# Fitting a nanobody to a charged helical surface

How can a binder suit a surface where basic, acidic and greasy side chains lie close together? Covering a charge costs it contact with water, and a group that attracts one neighbour may repel the next. This is the problem posed by a helical site on our target, a nucleotide modification associated domain-containing protein from Bacillota.

Target sequence: MNKLDRFIDLTDEMRGIYQAKNSDYGDSFGETYKKLGLVSAVTRISDKTNRLQNLCINESKVKDESIRDTLMDLANYAILTIIEMEG

Starting nanobody (VHH): EVQLVESGGGLVQTGGSLRLSCTASGSPISDLNIGWYRQVPGTQYELVAGISPDGIITYEDSVKGRFTISRDNAKNTLYLQMNSLKPEDTGMYYCAGVDEETDHDSWGQGTQVTVSS

Folding the sequences together gives this model.
């Protein structure tokens, strides 16, 4: 599978994650952004980055799956931040 | 659903101390990326201090050395010890956090801190 096909598959997976979490918990990201502004979104992004740094140093057993999941969350937060900035 | 309830705000003179508390329910506080935000009227919100599930602590530069964030997992409570308070620390303080597993955001109603000259 070439990189374009993988990119398409990953963006479909990201959409699925967003849909599932939004269905379970509503638009808490958007509500928090309305209250606290951009700093709340940047803090979420920073939290995921800090988790990635910790996973690189401290855990080897399930490291790759945890890194992948954290990267998927980070990518979704970046998209959600753009959505709130432009809305 | 995670709920956060702040307490401990009030009026204090310059140089004084306050301790803010934030009690969580619905999730262990150790699972949250959680912290204290403040708004001085007419300004943007800023993150004052935060703590990750892994124990990584962040402070805003102007509070380093004066404020200490901590948590008590047995009481499910986050604290902000504020020492050497200045009039510039006056503002509404919010406890806010996100559950690491669900990505659900929670924030409290806020507690007012007023530092008089």
């Amino acid at each position: 599978m070439n990189k374009l096909d993988r990119f398409i598959d990953l963006t479909d997976e990201m959409r699925g994650i967003y849909q599932a979490k939004n269905s379970d918990y509503g638009d808490s990201f958007g509500e928090t952004y309305k209250k606290l502004g951009l700093v709340s979104a940047v803090t979420r992004i920073s939290d995921k980055t800090n988790r990635l740094q910790n996973l690189c140093i401290n855990e080897s057993k399930v490291k790759d799956e945890s890194i992948r999941d954290t990267l998927m969350d980070l990518a979704n937060y970046a998209i959600l931040t753009i959505i709130e900035m432009e809305g | 659903e995670v709920q956060l309830v702040e307490s401990g705000g009030g009026l204090v003179q310059t140089g004084g101390s306050l301790r803010l508390s934030c009690t969580a329910s619905g999730s262990p506080i150790s699972d949250l990326n959680i912290g204290w935000y403040r708004q001085v009227p007419g300004t943007q919100y800023e993150l004052v201090a935060g703590i990750s599930p892994d124990g990584i602590i962040t402070y805003e530069d102007s509070v380093k050395g004066r404020f200490t964030i901590s948590r008590d997992n047995a009481k499910n409570t986050l604290y902000l010890q504020m020492n050497s308070l200045k009039p510039e620390d006056t503002g509404m303080y919010y406890c806010a956090g996100v559950d690491e597993e669900t990505d659900h955001d929670s924030w409290g109603q806020g507690t007012q801190v007023t530092v008089s000259s």

All structures and binding outcomes here come from computation, not experiment. Numbering runs sequentially along each chain, without an antibody scheme.

At the start, the binder's CDR3 loop meets target K21, Y25, S28, T32, R44 and Y77, while its framework rests against target K35, L36 and V39. Each candidate is made from, and compared with, the best design so far.

## T102W

Problem: Is T102W harmful or helpful to the complex?

Solution: Harmful, by prediction. In CDR3, T102 rests against target Y25; with tryptophan, the binder has no reliable placement. The double ring may be too bulky here.

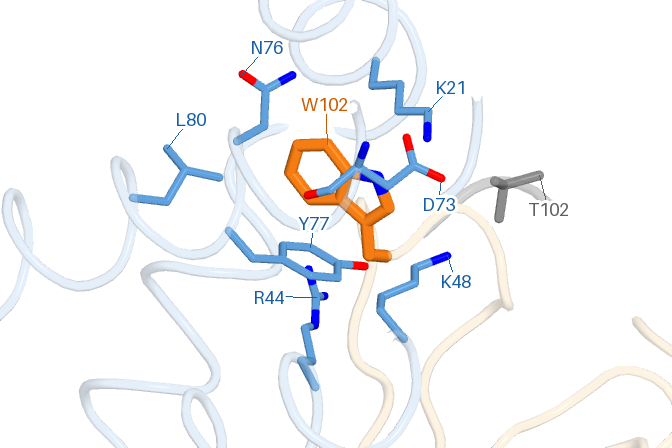
T102W laid onto the earlier pose, with the old side chain gray, the new one orange and target residues, including K21, R44 and Y77, blue. These views use one predicted model apiece and draw its polar contacts as dashes; a bond that most other predictions lack is treated as absent in the text.

## E101S/D105Q

Problem: Is E101S/D105Q an upgrade for binding?

Solution: No, it is a predicted sideways move and is not kept. In CDR3, position 101 only grazes the target either way. Binder D105 forms a salt bridge with target R44 and hydrogen bonds to S28 and T32. Neutral glutamine instead bonds to target T43 and the S40 backbone. The pose shifts, and binder Y37 gains a hydrogen bond to target D47, so new bonds may offset those lost.

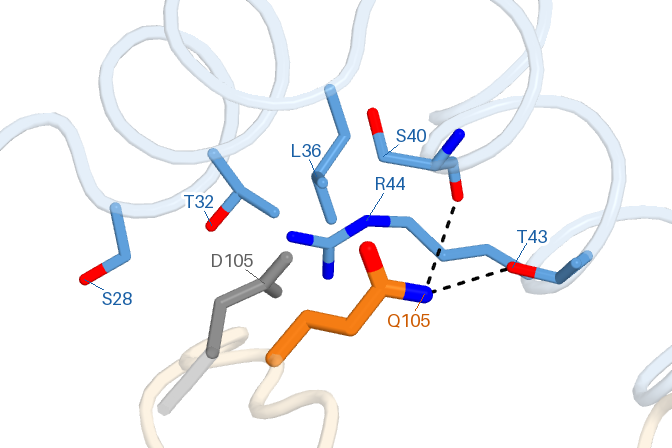
D105Q with target T32, S40, T43 and R44.

## T102F

Problem: How does T102F compare in affinity with the best design so far?

Solution: It is expected to fall short. Phenylalanine could in principle stack on target Y25, which threonine touches, yet no dependable pose emerges. Together with tryptophan, this suggests that large rings fit poorly here.

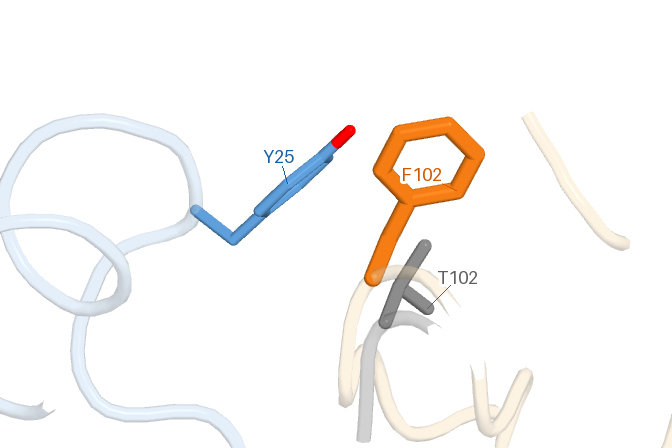
T102F beside target Y25.

## D105E

Problem: If we make D105E, do we lose affinity?

Solution: Yes, predicted affinity falls. Glutamate keeps the charge that pairs with target R44, but the binder's placement becomes uncertain. Its extra carbon may spoil aspartate's fit against target S28 and T32, so charge alone seems insufficient.

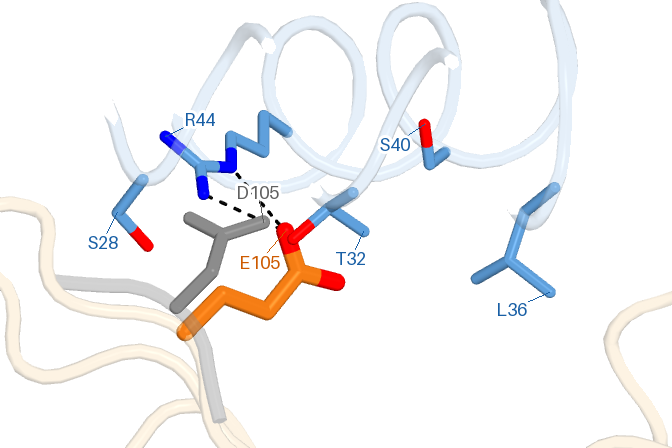
D105E with target S28, T32 and R44.

## H104R

Problem: What happens to binding when the binder carries H104R?

Solution: Predicted binding stays about level, and the swap is not kept. Histidine and arginine both lie against target Y25 from this CDR3 position, suggesting that the contact needs no particular ring.

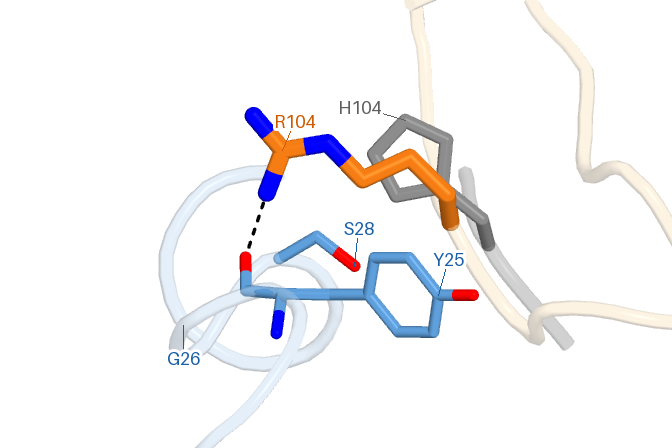
H104R with target Y25, G26 and S28.

## I56T/E101D/D105R

Problem: What is the expected binding outcome of I56T/E101D/D105R?

Solution: Likely impaired. Beforehand, I56 in CDR2 brushes target N50, E101 brushes target K21, and D105 pairs with target R44; afterwards, no pose is convincing. Arginine facing arginine could repel, although the three swaps cannot be separated.

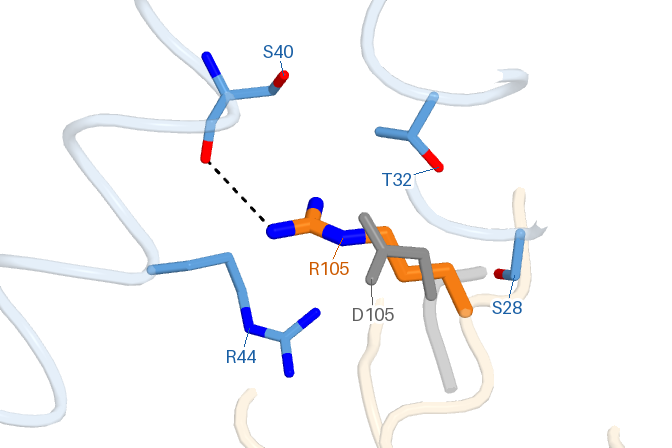
D105R with target S28, T32, S40 and R44.

## D105V

Problem: Does D105V help or harm the complex?

Solution: It is predicted to harm it, and the pose is unresolved. Valine's side chain can offer neither aspartate's bonds to target T32 and R44 nor the alternatives that glutamine finds, which may explain the loss.

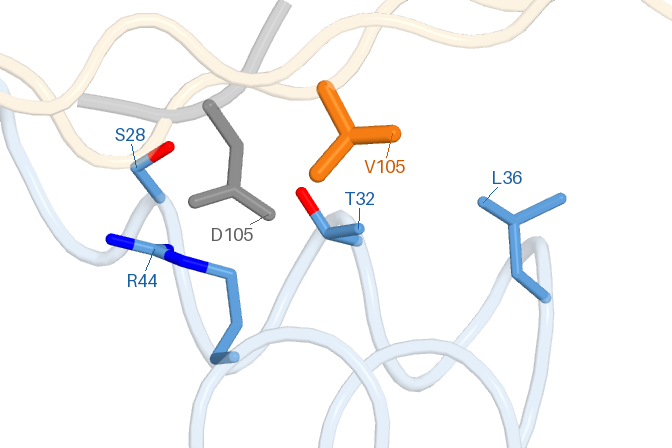
D105V with target S28, T32, L36 and R44.

## N33D

Problem: Is N33D an upgrade over the best design so far?

Solution: No, it is a computed downgrade. N33 in CDR1 sits against target D47, and the variant has no trustworthy pose. Aspartate is almost the same shape as asparagine, so repulsion between the two acids is a plausible cause.

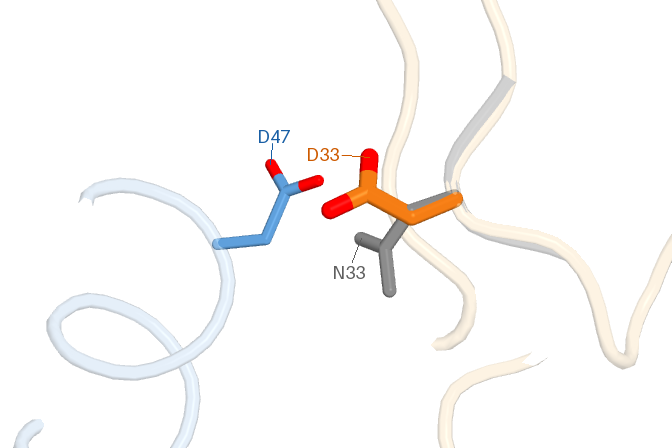
N33D laid onto the earlier pose, beside target D47.

## D31Y

Problem: How does the affinity of D31Y compare with that of the best design so far?

Solution: It comes out ahead in the prediction, and D31Y is carried forward. Neither side chain at this CDR1 position touches the target consistently, so direct contacts do not explain the gain.

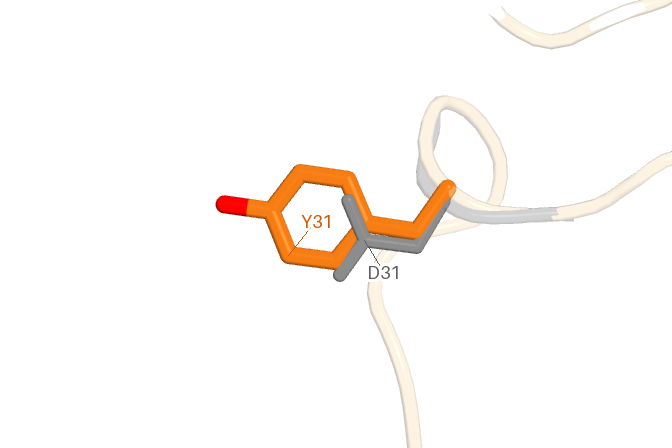
D31Y, with no target residue near enough to draw.

## D103N/D105T

Problem: Does making D103N/D105T cost affinity?

Solution: Yes, predicted affinity falls sharply. In the best design so far, D103 in CDR3 forms salt bridges with target K21 and K48, and D105 with target R44. With both neutralized, no reliable pose remains. Losing these pairings probably matters, but each swap's share is unknown.

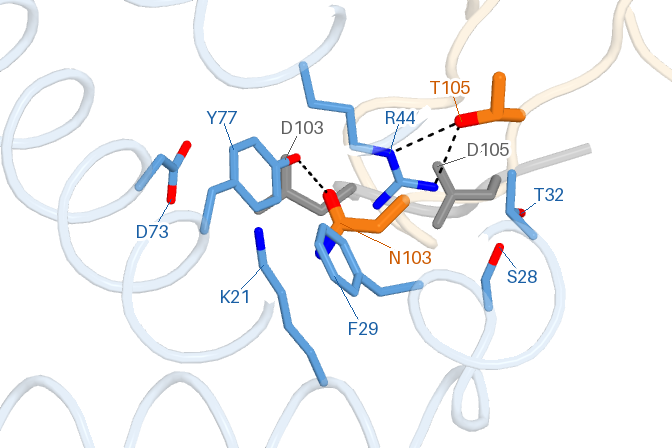
D103N/D105T with target K21, S28, R44 and Y77.

## N33H/D103H/D105S

Problem: What becomes of binding with N33H/D103H/D105S?

Solution: Modelled binding deteriorates greatly. The same two acids are removed, a larger residue replaces the asparagine beside target D47, and the binder cannot be placed with confidence. This fits a need for negative charge opposite target K21, R44 and K48, without isolating it.

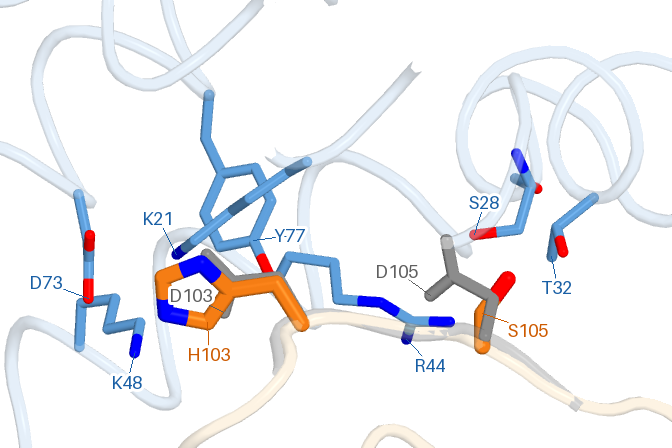
D103H/D105S laid onto the earlier pose, with target K21, T32, R44 and K48.

## G97D

Problem: What binding outcome should we expect from G97D?

Solution: Likely severely impaired. G97 in CDR3 only skims target R44. Aspartate might seem a natural partner for that arginine, but no settled pose appears. The loop may need glycine's small size or backbone freedom.

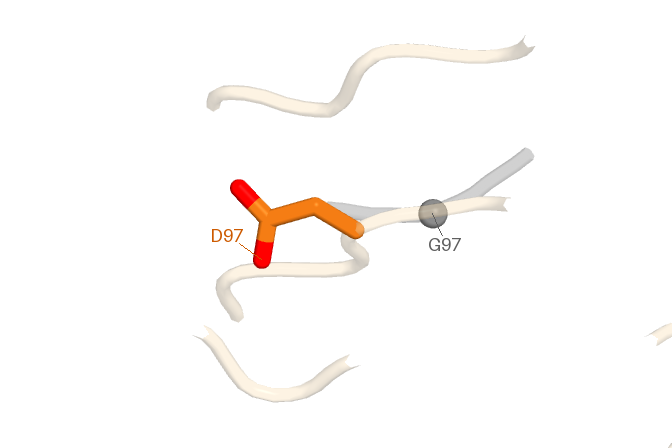
G97D, with no target residue within drawing range.

## P28A/V98F

Problem: Is P28A/V98F helpful or harmful to the complex?

Solution: Harmful, as modelled. P28 in CDR1 has no lasting target contact, whereas V98 in CDR3 leans on target R44. The variant's pose is uncertain. Phenylalanine may fit poorly there, though an effect of alanine on CDR1 cannot be excluded.

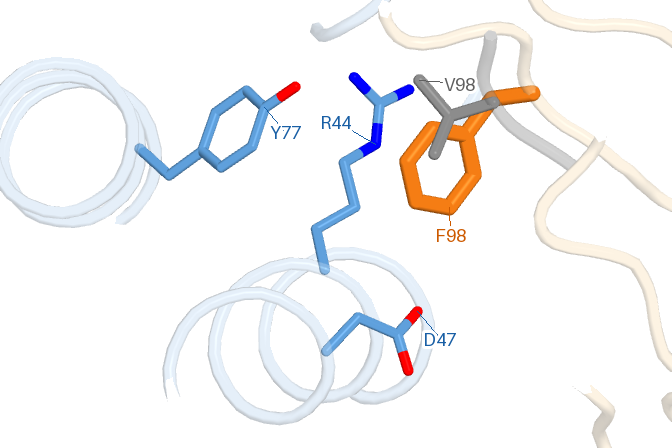
V98F with target R44, D47 and Y77.

## P28T/V98H/H104I

Problem: Is P28T/V98H/H104I an upgrade for binding?

Solution: Yes, it is a predicted upgrade, and all three swaps are kept. Binder H98 retains valine's contact with target R44 and adds a hydrogen bond to Y77. Binder I104 still meets target Y25, and T28 makes no steady contact. Elsewhere, binder D103 gains a salt bridge with target R44, while other contacts lapse, including that of E100 with target R51. Histidine's polar ring may suit this spot, but no candidate tests it alone.

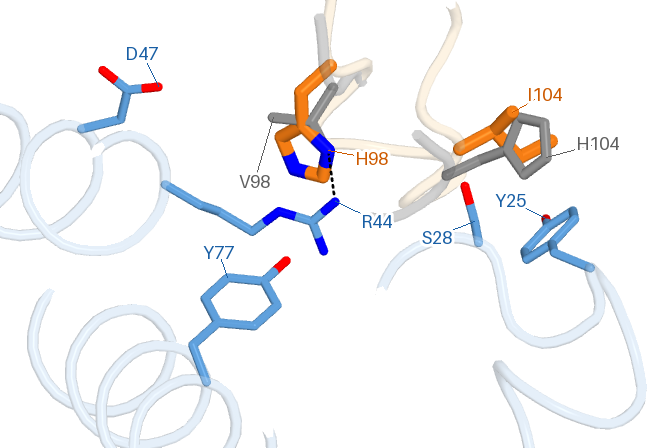
V98H/H104I with target Y25, R44 and Y77.

## E100R

Problem: How does E100R fare in affinity against the best design so far?

Solution: It falls far short in the prediction. E100 in CDR3 forms a salt bridge with target K48. Arginine pairs with target D47 instead, but also presses against the positive R51. That repulsion and the lost pairing seem to outweigh the new bridge.

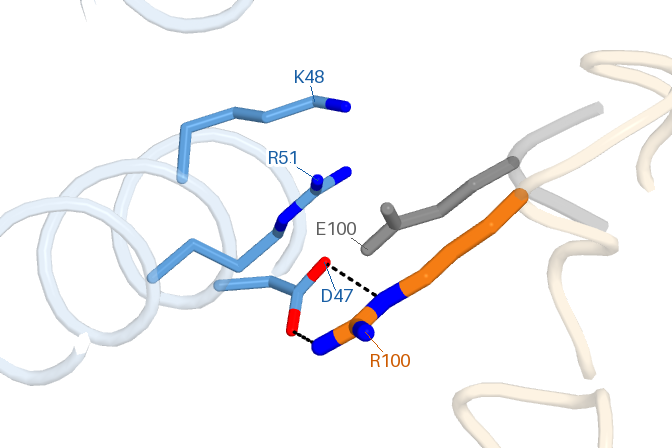
E100R with target D47, K48 and R51.

## P53T

Problem: If we make P53T, do we lose affinity?

Solution: No, we gain predicted affinity, and the swap is adopted. Proline at this CDR2 position has no stable contact, whereas threonine hydrogen-bonds to target R51. Binder D54 and E100 also gain salt bridges to that arginine, perhaps because removing proline lets the loop adjust.

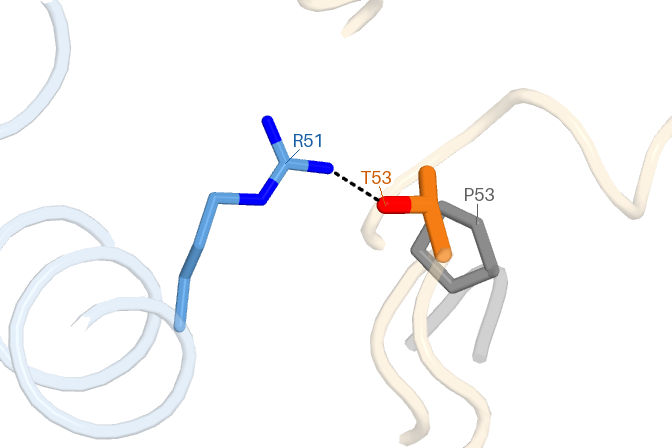
P53T beside target R51.

## T53V/A96I

Problem: What happens to binding with T53V/A96I?

Solution: Binding is expected to improve, and both swaps carry forward. Valine gives up the hydrogen bond to target R51, while binder D54 settles against that residue. In CDR3, isoleucine rests on target L36, which alanine hardly reaches, and the loop gains backbone hydrogen bonds with target K21 and R44. Better hydrophobic packing may contribute, though neither swap is tested alone.

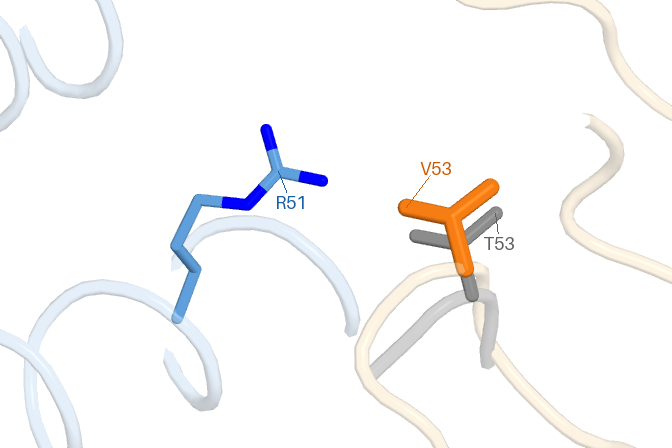
T53V beside target R51.

## L32F/I96A/T102L

Problem: What is the expected outcome of L32F/I96A/T102L for binding?

Solution: Likely impaired, so it is set aside. Position 32 in CDR1 has no steady contact either way. Alanine loosens the contact with target L36, leucine only grazes target Y25, and binder E100 loses its bonds to target K21 and R51. Any of these losses could contribute.

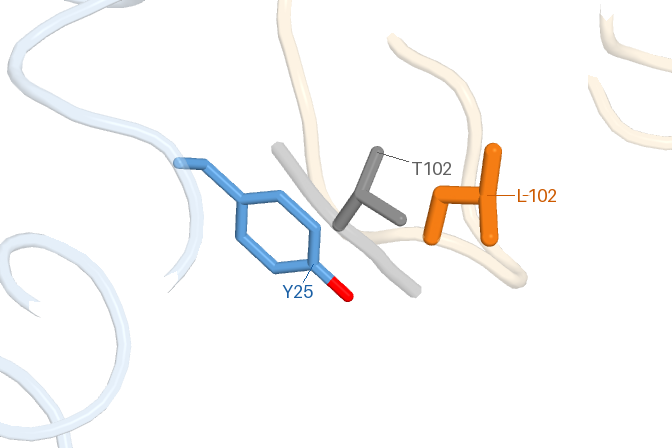
T102L beside target Y25.

## The resulting design

The best design overall carries P28T/D31Y/P53V/A96I/V98H/H104I. It is predicted to bind far better than the start, with moderate confidence in its interface.

Final sequence: EVQLVESGGGLVQTGGSLRLSCTASGSTISYLNIGWYRQVPGTQYELVAGISVDGIITYEDSVKGRFTISRDNAKNTLYLQMNSLKPEDTGMYYCIGHDEETDIDSWGQGTQVTVSS

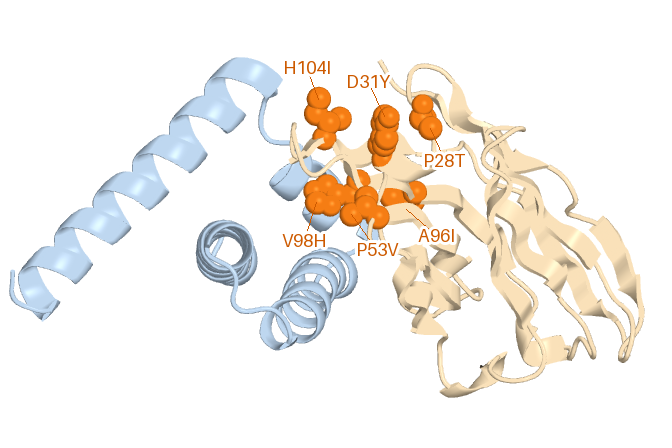
The whole final complex, with the target pale blue, the binder pale orange and side chains that differ from the start as orange spheres.

## What this target wants

The predictions favor an acidic CDR3 facing the target's basic residues: binder E100 with target K48 and R51, D103 with target K21 and R44, and D105 with target R44. Aspartate suits position 105 better than glutamate, although glutamine is tolerated alongside E101S in a shifted pose. In CDR2, D54 also pairs with target R51 when threonine or valine replaces the neighbouring proline.

Around these charges, they favor close packing. Binder Y37, Y45, I96 and W107 cover the patch around target L36, binder T102 and the more permissive position 104 meet target Y25, and binder H98 lies against target R44.

The predictions disfavor large aromatic rings at binder position 102, aspartate at 33 or 97, valine at 105, arginine at 100, and removing the acids at 103 and 105 together.